# Designing an antibody Fv against S-adenosylmethionine decarboxylase

A protein surface rich in glutamate, lysine and glutamine is already well served by water. A binder has to repay the cost of displacing that water with suitable charges, hydrogen bonds and close packing. This is the problem facing an antibody Fv at a polar site on bacterial S-adenosylmethionine decarboxylase.

Target sequence: MTKNQTSQELILNLYNCSLEVVSSKEKIQEFVDLLCPLIEMKKYGPLRIERFGQKSLFGEGYSFLQFIETSSVTGHLIEINEPKAYINIFSCQHFNAIKAAKFTKEFFKAKRIRKKIIYR

Starting Fv: VH: QVQLVQSGAEVKKPGASVKVSCKASGYTNTVYLIHWVRQAPGQGLEWIGKIRSDGKLKHFNQKFEDRATLTVDRSTSTVYMELSSLRSEDTAVYYCAKQQKDYLLYWGQGTTVTVSS VL: DIQMTQSPSSLSASVGDRVTITCRTSGNVHNDLAWYQQKPGKAPKLLIYNANNLADAVPSRFSGSGSGTDYTLTISSLQPEDFATYYCQHERSHRWTFGGGTKVEIK

Predicted structure:
Amino acid sequence: MTKNQTSQELILNLYNCSLEVVSSKEKIQEFVDLLCPLIEMKKYGPLRIERFGQKSLFGEGYSFLQFIETSSVTGHLIEINEPKAYINIFSCQHFNAIKAAKFTKEFFKAKRIRKKIIYR
Amino acid sequence: QVQLVQSGAEVKKPGASVKVSCKASGYTNTVYLIHWVRQAPGQGLEWIGKIRSDGKLKHFNQKFEDRATLTVDRSTSTVYMELSSLRSEDTAVYYCAKQQKDYLLYWGQGTTVTVSS
Amino acid sequence: DIQMTQSPSSLSASVGDRVTITCRTSGNVHNDLAWYQQKPGKAPKLLIYNANNLADAVPSRFSGSGSGTDYTLTISSLQPEDFATYYCQHERSHRWTFGGGTKVEIK
């Protein structure tokens, strides 16, 4: 029997995403701005977006970090070949992970998603 | 070291088209972004557009959308900018630049395009 | 699209002066703003990225500051080699915009 814990992590792999979305800083900002209220989380500080990987076999792409009070949302976006997104949502309190996963899939227009929910 | 080498100066008449090349060499990703920026004599920098080296992402300054064409020859690592229906106001130096992170780090030497009767 | 307004359009200053150039944006750019230097006959060179980060090999007399819609490039002690035109730049929705430029002339 697993103890009921409020801490929760949602791990998302998104495949065949929209290139226009994964390559847009404005869309990444919008994603975070819409996700946080959806899961009833309050942002703490500004979104950090960085573009690197120039020497990577996967090419340059955006990575982002948003602090949330007691929590975080992070992501790594891949533009080469099949556009992809790897996203982690960690919270010290419960959130609706099914709702978050559905929203995230729709936002990135992913054709396929793999998800895992971890209780801590 | 990344280098961007552009084609030579062009003189054109109004109504013609010009096609400027930008060849990338040195260490490069398999996929990268090339931008085109122009500068009329005595004027500021004006962004024309960008293209991803695999041709799958193109964006333009709205001002040029109807006249500018960006293409890439992947086999030669060469990007082309074509501007049609030339006017005297299109007289400028045309630069290509490679994006690294969120800024234009590597620039070509510039190509002077002169449009005169 | 975000409009970028630089001021002044030109200025003259003496070697050793503190020079301040401003870039005002039509909407919040969240510190996503770069500064470039261009000397006559040369391609632009990156000075500052993300509003306040100094690019590699750029002298420490250059600094960037600001937030929201108001951004500043400062040269703390103007040198003869700083004669140039300076441009701010922002990207939104895949479109890049340069400011109109500020020409710095040495007296």

The prefixes H: and L: mark the antibody's heavy and light chains, and target residues have no prefix. Numbering is sequential along each chain. All structures and effects come from computed models of the complex, not from measurement.

Initially, H:Asp102, L:Asp32 and L:Glu91 gather around the target's Lys25. The third light-chain loop meets Glu20, Ser23, Ser24 and Glu26, while the heavy chain reaches Leu19, Gln54 and Glu79. Each variant is compared with the baseline, the best design so far.

## 1. H:D102L

H:D102L is predicted to impair binding severely. The baseline aspartate, in the third heavy-chain loop, forms a salt bridge with Lys25 and a hydrogen bond with Tyr62. Leucine can make neither, and the variant has no reliable modelled pose. A hydrocarbon side chain probably leaves these polar target groups poorly satisfied. The aspartate stays.

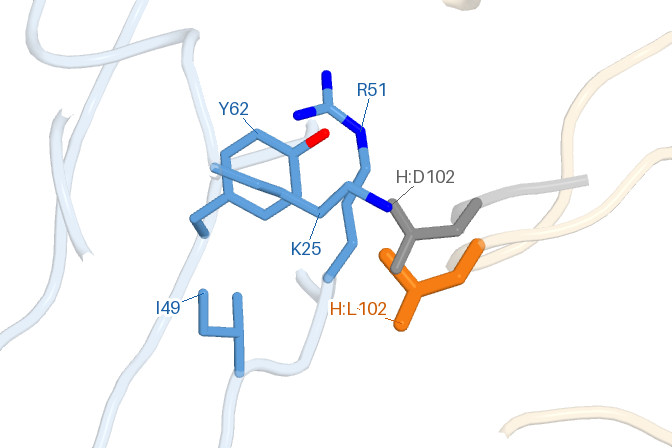
H:D102L beside Lys25, Ile49, Arg51 and Tyr62, with the old side chain in gray, the new one in orange and target residues in blue. These views use one predicted model apiece and draw its polar contacts as dashes; the description keeps to bonds found in a majority of the models.

## 2. H:L57G

With H:L57G, binding is predicted to be greatly impaired. This leucine in the second heavy-chain loop rests against Leu19, a hydrophobic spot in a polar site. Glycine removes the side chain and loosens the backbone, either of which could explain why the complex becomes uncertain. Leucine is retained.

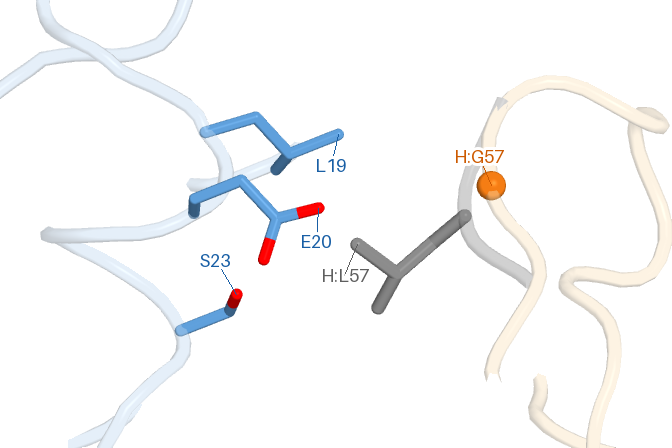
H:L57G, overlaid on the earlier design's pose, near target Leu19, Glu20 and Ser23.

## 3. H:D102N

The substitution H:D102N is predicted to impair binding. Asparagine resembles aspartate in shape and could in principle still hydrogen-bond to Tyr62, but it cannot form the salt bridge with Lys25. No dependable binding arrangement emerges, which suggests that the charge itself matters here. The baseline is unchanged.

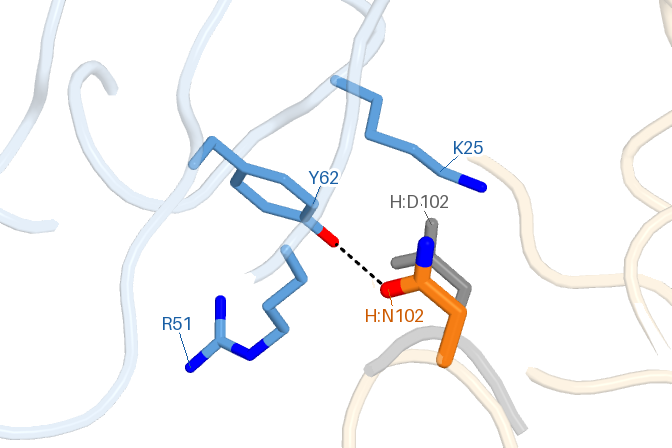
H:D102N with target Lys25, Arg51 and Tyr62.

## 4. L:E91W

L:E91W is predicted to impair binding sharply. The glutamate, in the third light-chain loop, pairs with Lys25. Tryptophan removes that charge and adds a bulky double ring that may not fit. Without a trustworthy model of the complex, crowding cannot be separated from charge loss. The substitution is dropped.

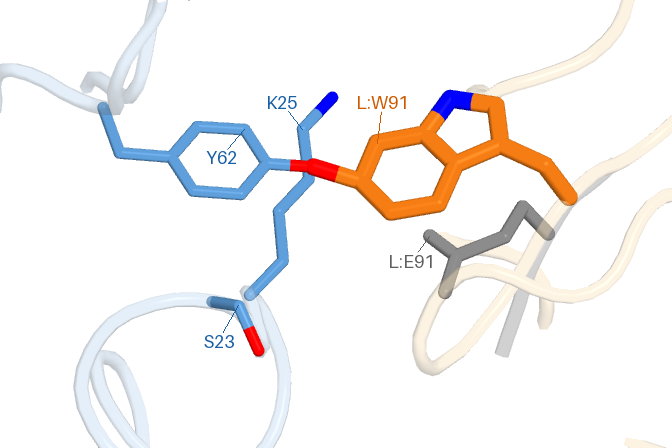
L:E91W near target Ser23, Lys25 and Tyr62.

## 5. H:D102T + L:S93G

Together, H:D102T + L:S93G are predicted to impair binding. Threonine lacks the charge that H:Asp102 offers Lys25, and glycine lacks the hydroxyl with which L:Ser93 hydrogen-bonds to Glu26. The new contacts cannot be established. The result fits the earlier losses at H:Asp102, although either substitution may contribute, and neither is kept.

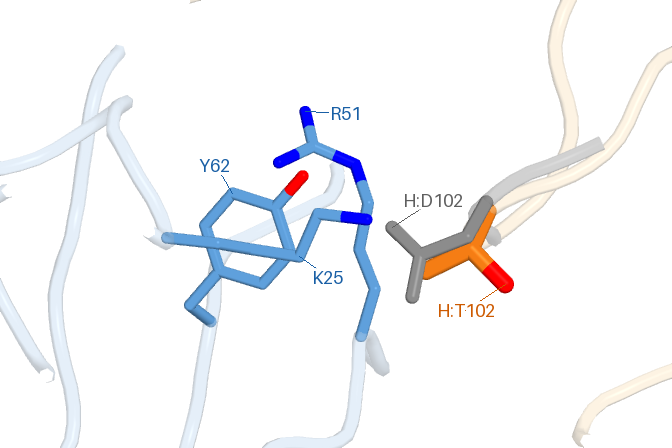
H:D102T beside target Lys25, Arg51 and Tyr62.

## 6. L:S93F + L:H94A

The pair L:S93F + L:H94A is predicted to impair binding greatly. In the baseline, L:Ser93 hydrogen-bonds to Glu26, while L:His94 bonds to the Glu20 backbone and lies against Ser23 and Ser24. The variant cannot be placed reliably on the target. Lost polar groups, phenylalanine's bulk or a gap left by alanine could each be responsible. Both original residues remain.

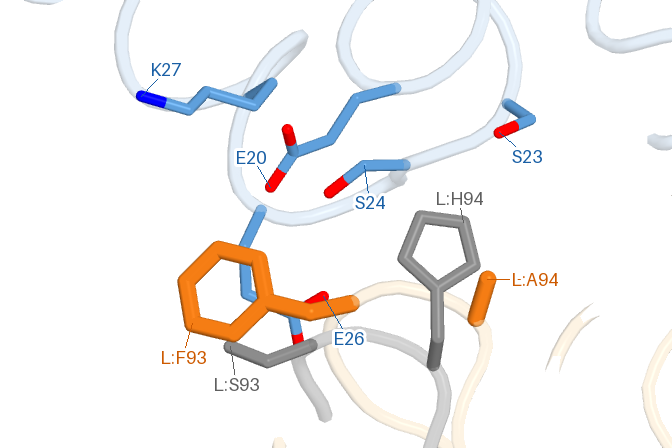
L:S93F + L:H94A with target Glu20, Ser23, Ser24, Glu26 and Lys27.

## 7. H:R52Q

For H:R52Q, the prediction is severely impaired binding. The arginine, in the second heavy-chain loop, touches Leu19 and engages Glu79 through a salt bridge and a hydrogen bond to its backbone. Glutamine yields no convincing pose, perhaps because this smaller side chain cannot fill the space and reach Glu79. The baseline stands.

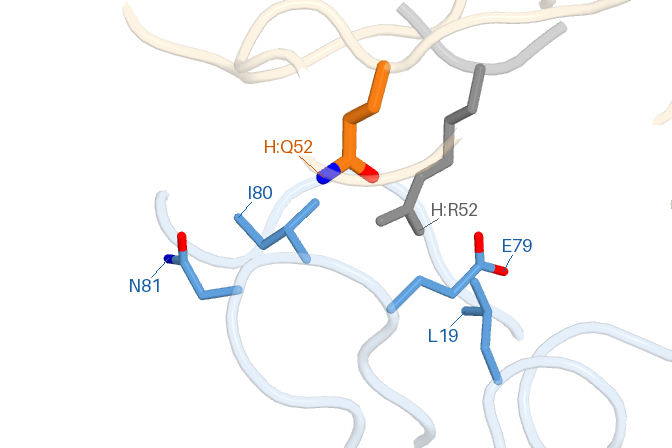
H:R52Q near target Leu19, Glu79, Ile80 and Asn81.

## 8. L:N50D

L:N50D is predicted to impair binding strongly. The asparagine, in the second light-chain loop, only grazes the target's Glu50. Aspartate would put a negative charge beside that carboxylate, so repulsion is a plausible cause, though the modelled complex is too uncertain to show it. Even a marginal contact can constrain the choice of residue, and asparagine is kept.

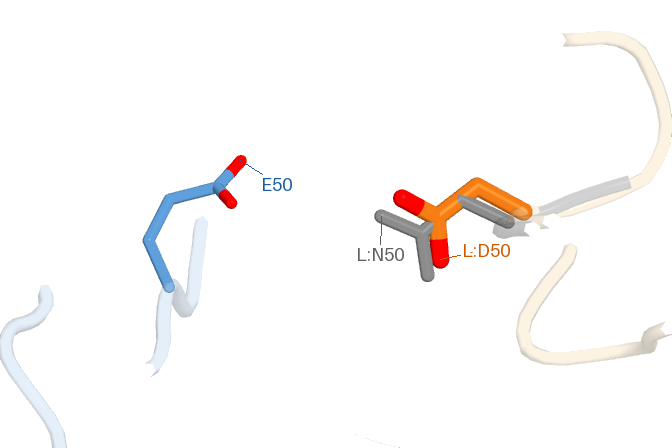
L:N50D beside target Glu50.

## 9. H:N29E

H:N29E is predicted to improve binding. In the first heavy-chain loop, asparagine lies against Gln54 and hydrogen-bonds to its backbone. Glutamate keeps the packing, loses the hydrogen bond and sits near the like charge of Glu60. Elsewhere, H:Arg52 loses contact with Leu19. These changes do not explain the gain, but the variant becomes the baseline.

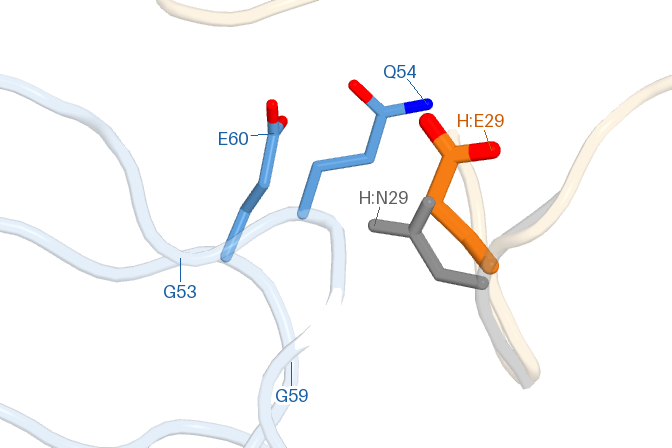
H:N29E with target Gly53, Gln54, Gly59 and Glu60.

## 10. H:E29S + L:H94Q

Combining H:E29S + L:H94Q is predicted to impair binding severely. Serine offers Gln54 less surface than glutamate does. Glutamine replaces a histidine that now hydrogen-bonds to both the backbone and side chain of Glu20 while covering Ser23 and Ser24. The resulting pose is unreliable. Like variant 6, this suggests a role for L:His94 without isolating it. The pair is discarded.

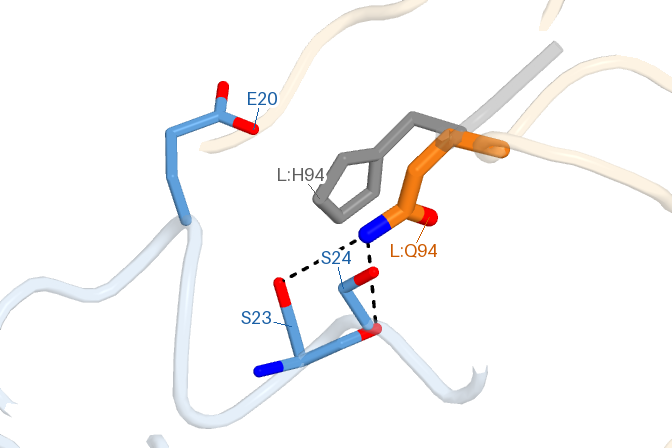
L:H94Q near target Glu20, Ser23 and Ser24.

## 11. L:D32S

Binding is predicted to be impaired by L:D32S. The aspartate, in the first light-chain loop, rests against Lys25 and forms a salt bridge with it. Serine manages only a hydrogen bond, and the salt bridge from L:Glu91 to Lys25 also disappears. A neutral hydroxyl appears to be a poorer partner for this lysine, so aspartate stays.

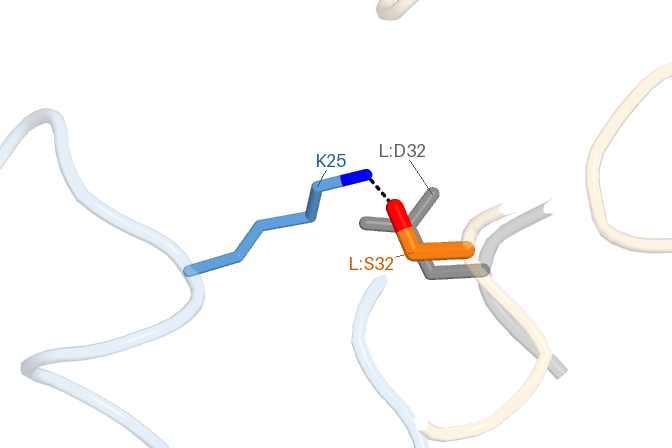
L:D32S beside target Lys25.

## 12. H:R52Y

The substitution H:R52Y is predicted to improve binding. In the current baseline, arginine retains only its hydrogen bond to the Glu79 backbone. Tyrosine both hydrogen-bonds to Glu79 and packs against it. New hydrogen bonds also link H:Lys56 to the Asn81 backbone and H:Gln100 to Glu60.

Read alongside H:R52Q, this suggests that size and reach matter more here than positive charge. A rigid ring can supply contact surface while holding its hydroxyl in place. Tyrosine joins H:Glu29 in the baseline.

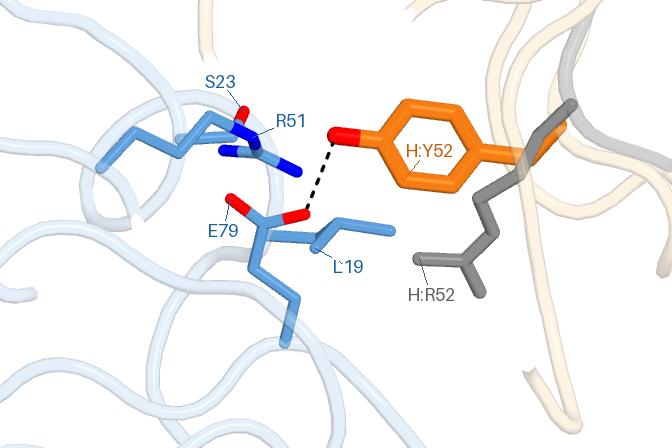
H:R52Y with target Leu19, Ser23, Arg51 and Glu79.

## 13. L:E91Y + L:R92F

Jointly, L:E91Y + L:R92F are predicted to improve binding. L:Tyr91 gives up the glutamate's salt bridge and hardly contacts Lys25. However, where L:Arg92 merely brushes Glu26, L:Phe92 lies across Lys25, Glu26 and Gln29, and its backbone hydrogen-bonds to that of Glu26.

Packing also appears between L:His30 and Gln29, L:Asp32 and Lys25, and L:Ser93 and Glu26. Hydrogen bonds from H:Lys56 to Asn81 and from L:Ser93 to Glu26 are lost. Broader contact with this target helix probably outweighs the polar losses, since even charged side chains have methylene groups to pack against. This comparison cannot divide the credit, and both substitutions are carried forward.

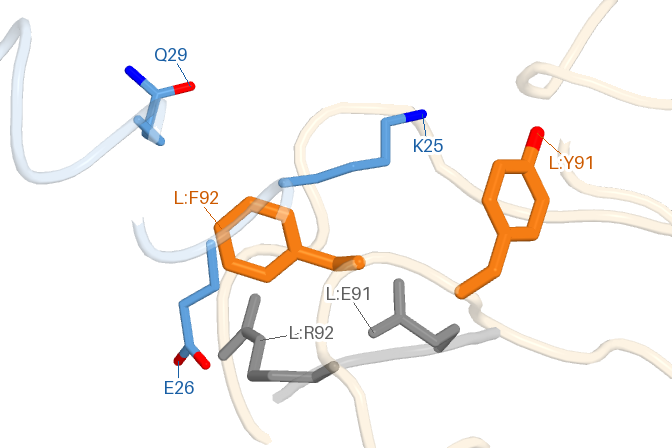
L:E91Y + L:R92F near target Lys25, Glu26 and Gln29.

## 14. L:F92V

L:F92V is predicted to impair binding greatly. Valine preserves the backbone hydrogen bond to Glu26 but loses the packing against Lys25, Glu26 and Gln29. This single substitution isolates the side chain and suggests that hydrophobicity alone is insufficient without the ring's reach and breadth. Phenylalanine remains.

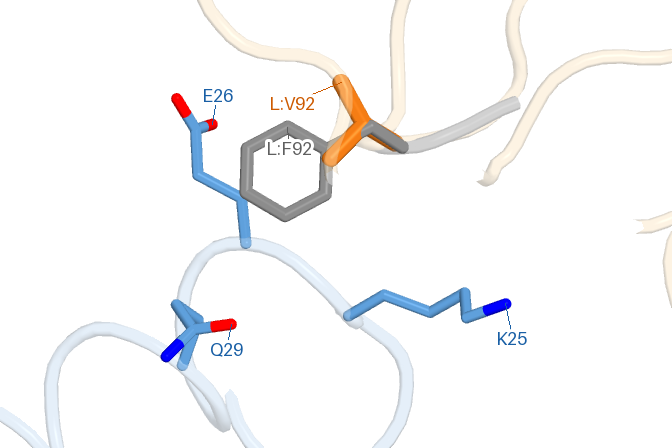
L:F92V with target Lys25, Glu26 and Gln29.

## 15. L:S93T

With L:S93T, binding is predicted to improve. Serine and threonine both rest against Glu26, so the contacts reveal no clear cause. The added methyl group may fill a little space or steady the loop. Threonine is adopted.

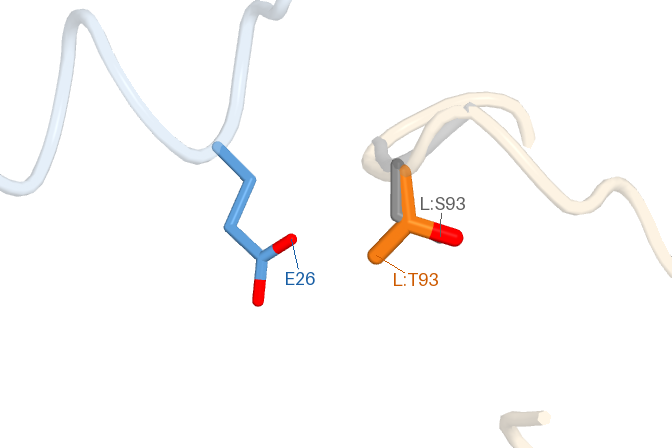
L:S93T beside target Glu26.

## What the target wants from a binder

The best design is variant 15, carrying H:N29E + H:R52Y + L:E91Y + L:R92F + L:S93T. Its interface is modelled with confidence, and its predicted binding is greatly improved over the start.

Final Fv: VH: QVQLVQSGAEVKKPGASVKVSCKASGYTETVYLIHWVRQAPGQGLEWIGKIYSDGKLKHFNQKFEDRATLTVDRSTSTVYMELSSLRSEDTAVYYCAKQQKDYLLYWGQGTTVTVSS VL: DIQMTQSPSSLSASVGDRVTITCRTSGNVHNDLAWYQQKPGKAPKLLIYNANNLADAVPSRFSGSGSGTDYTLTISSLQPEDFATYYCQHYFTHRWTFGGGTKVEIK

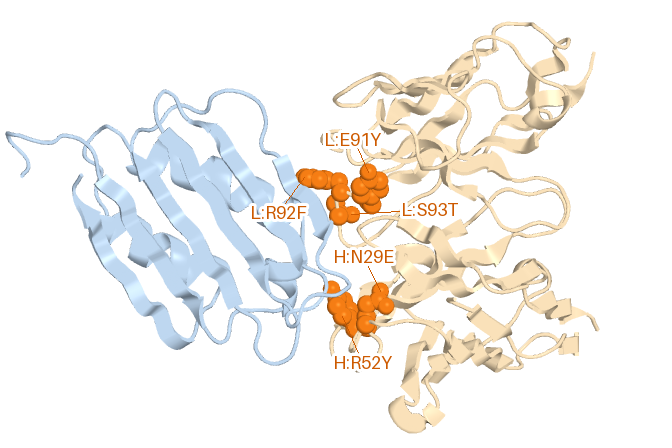
The final complex, with the target in pale blue, the binder in pale orange and side chains that differ from the start as orange spheres.

The predictions favor aspartates at H:102 and L:32 to pair with Lys25, alongside a broad aromatic side chain at L:92 covering Lys25, Glu26 and Gln29. With that phenylalanine present, L:91 accommodates tyrosine and L:93 prefers threonine to serine. Histidine at L:94 seems worth retaining against Glu20, Ser23 and Ser24, although it is never changed alone.

Elsewhere, they favor leucine at H:57 against Leu19 and a large hydrogen-bonding side chain at H:52 for Glu79, with tyrosine the best of those tried. Glutamate is preferred at H:29, beside Gln54, for reasons that remain unclear.

The predictions argue against neutralizing H:Asp102 or L:Asp32, putting smaller side chains at H:52, H:57 or L:92, introducing tryptophan at L:91, or placing a negative charge at L:50 next to the target's Glu50.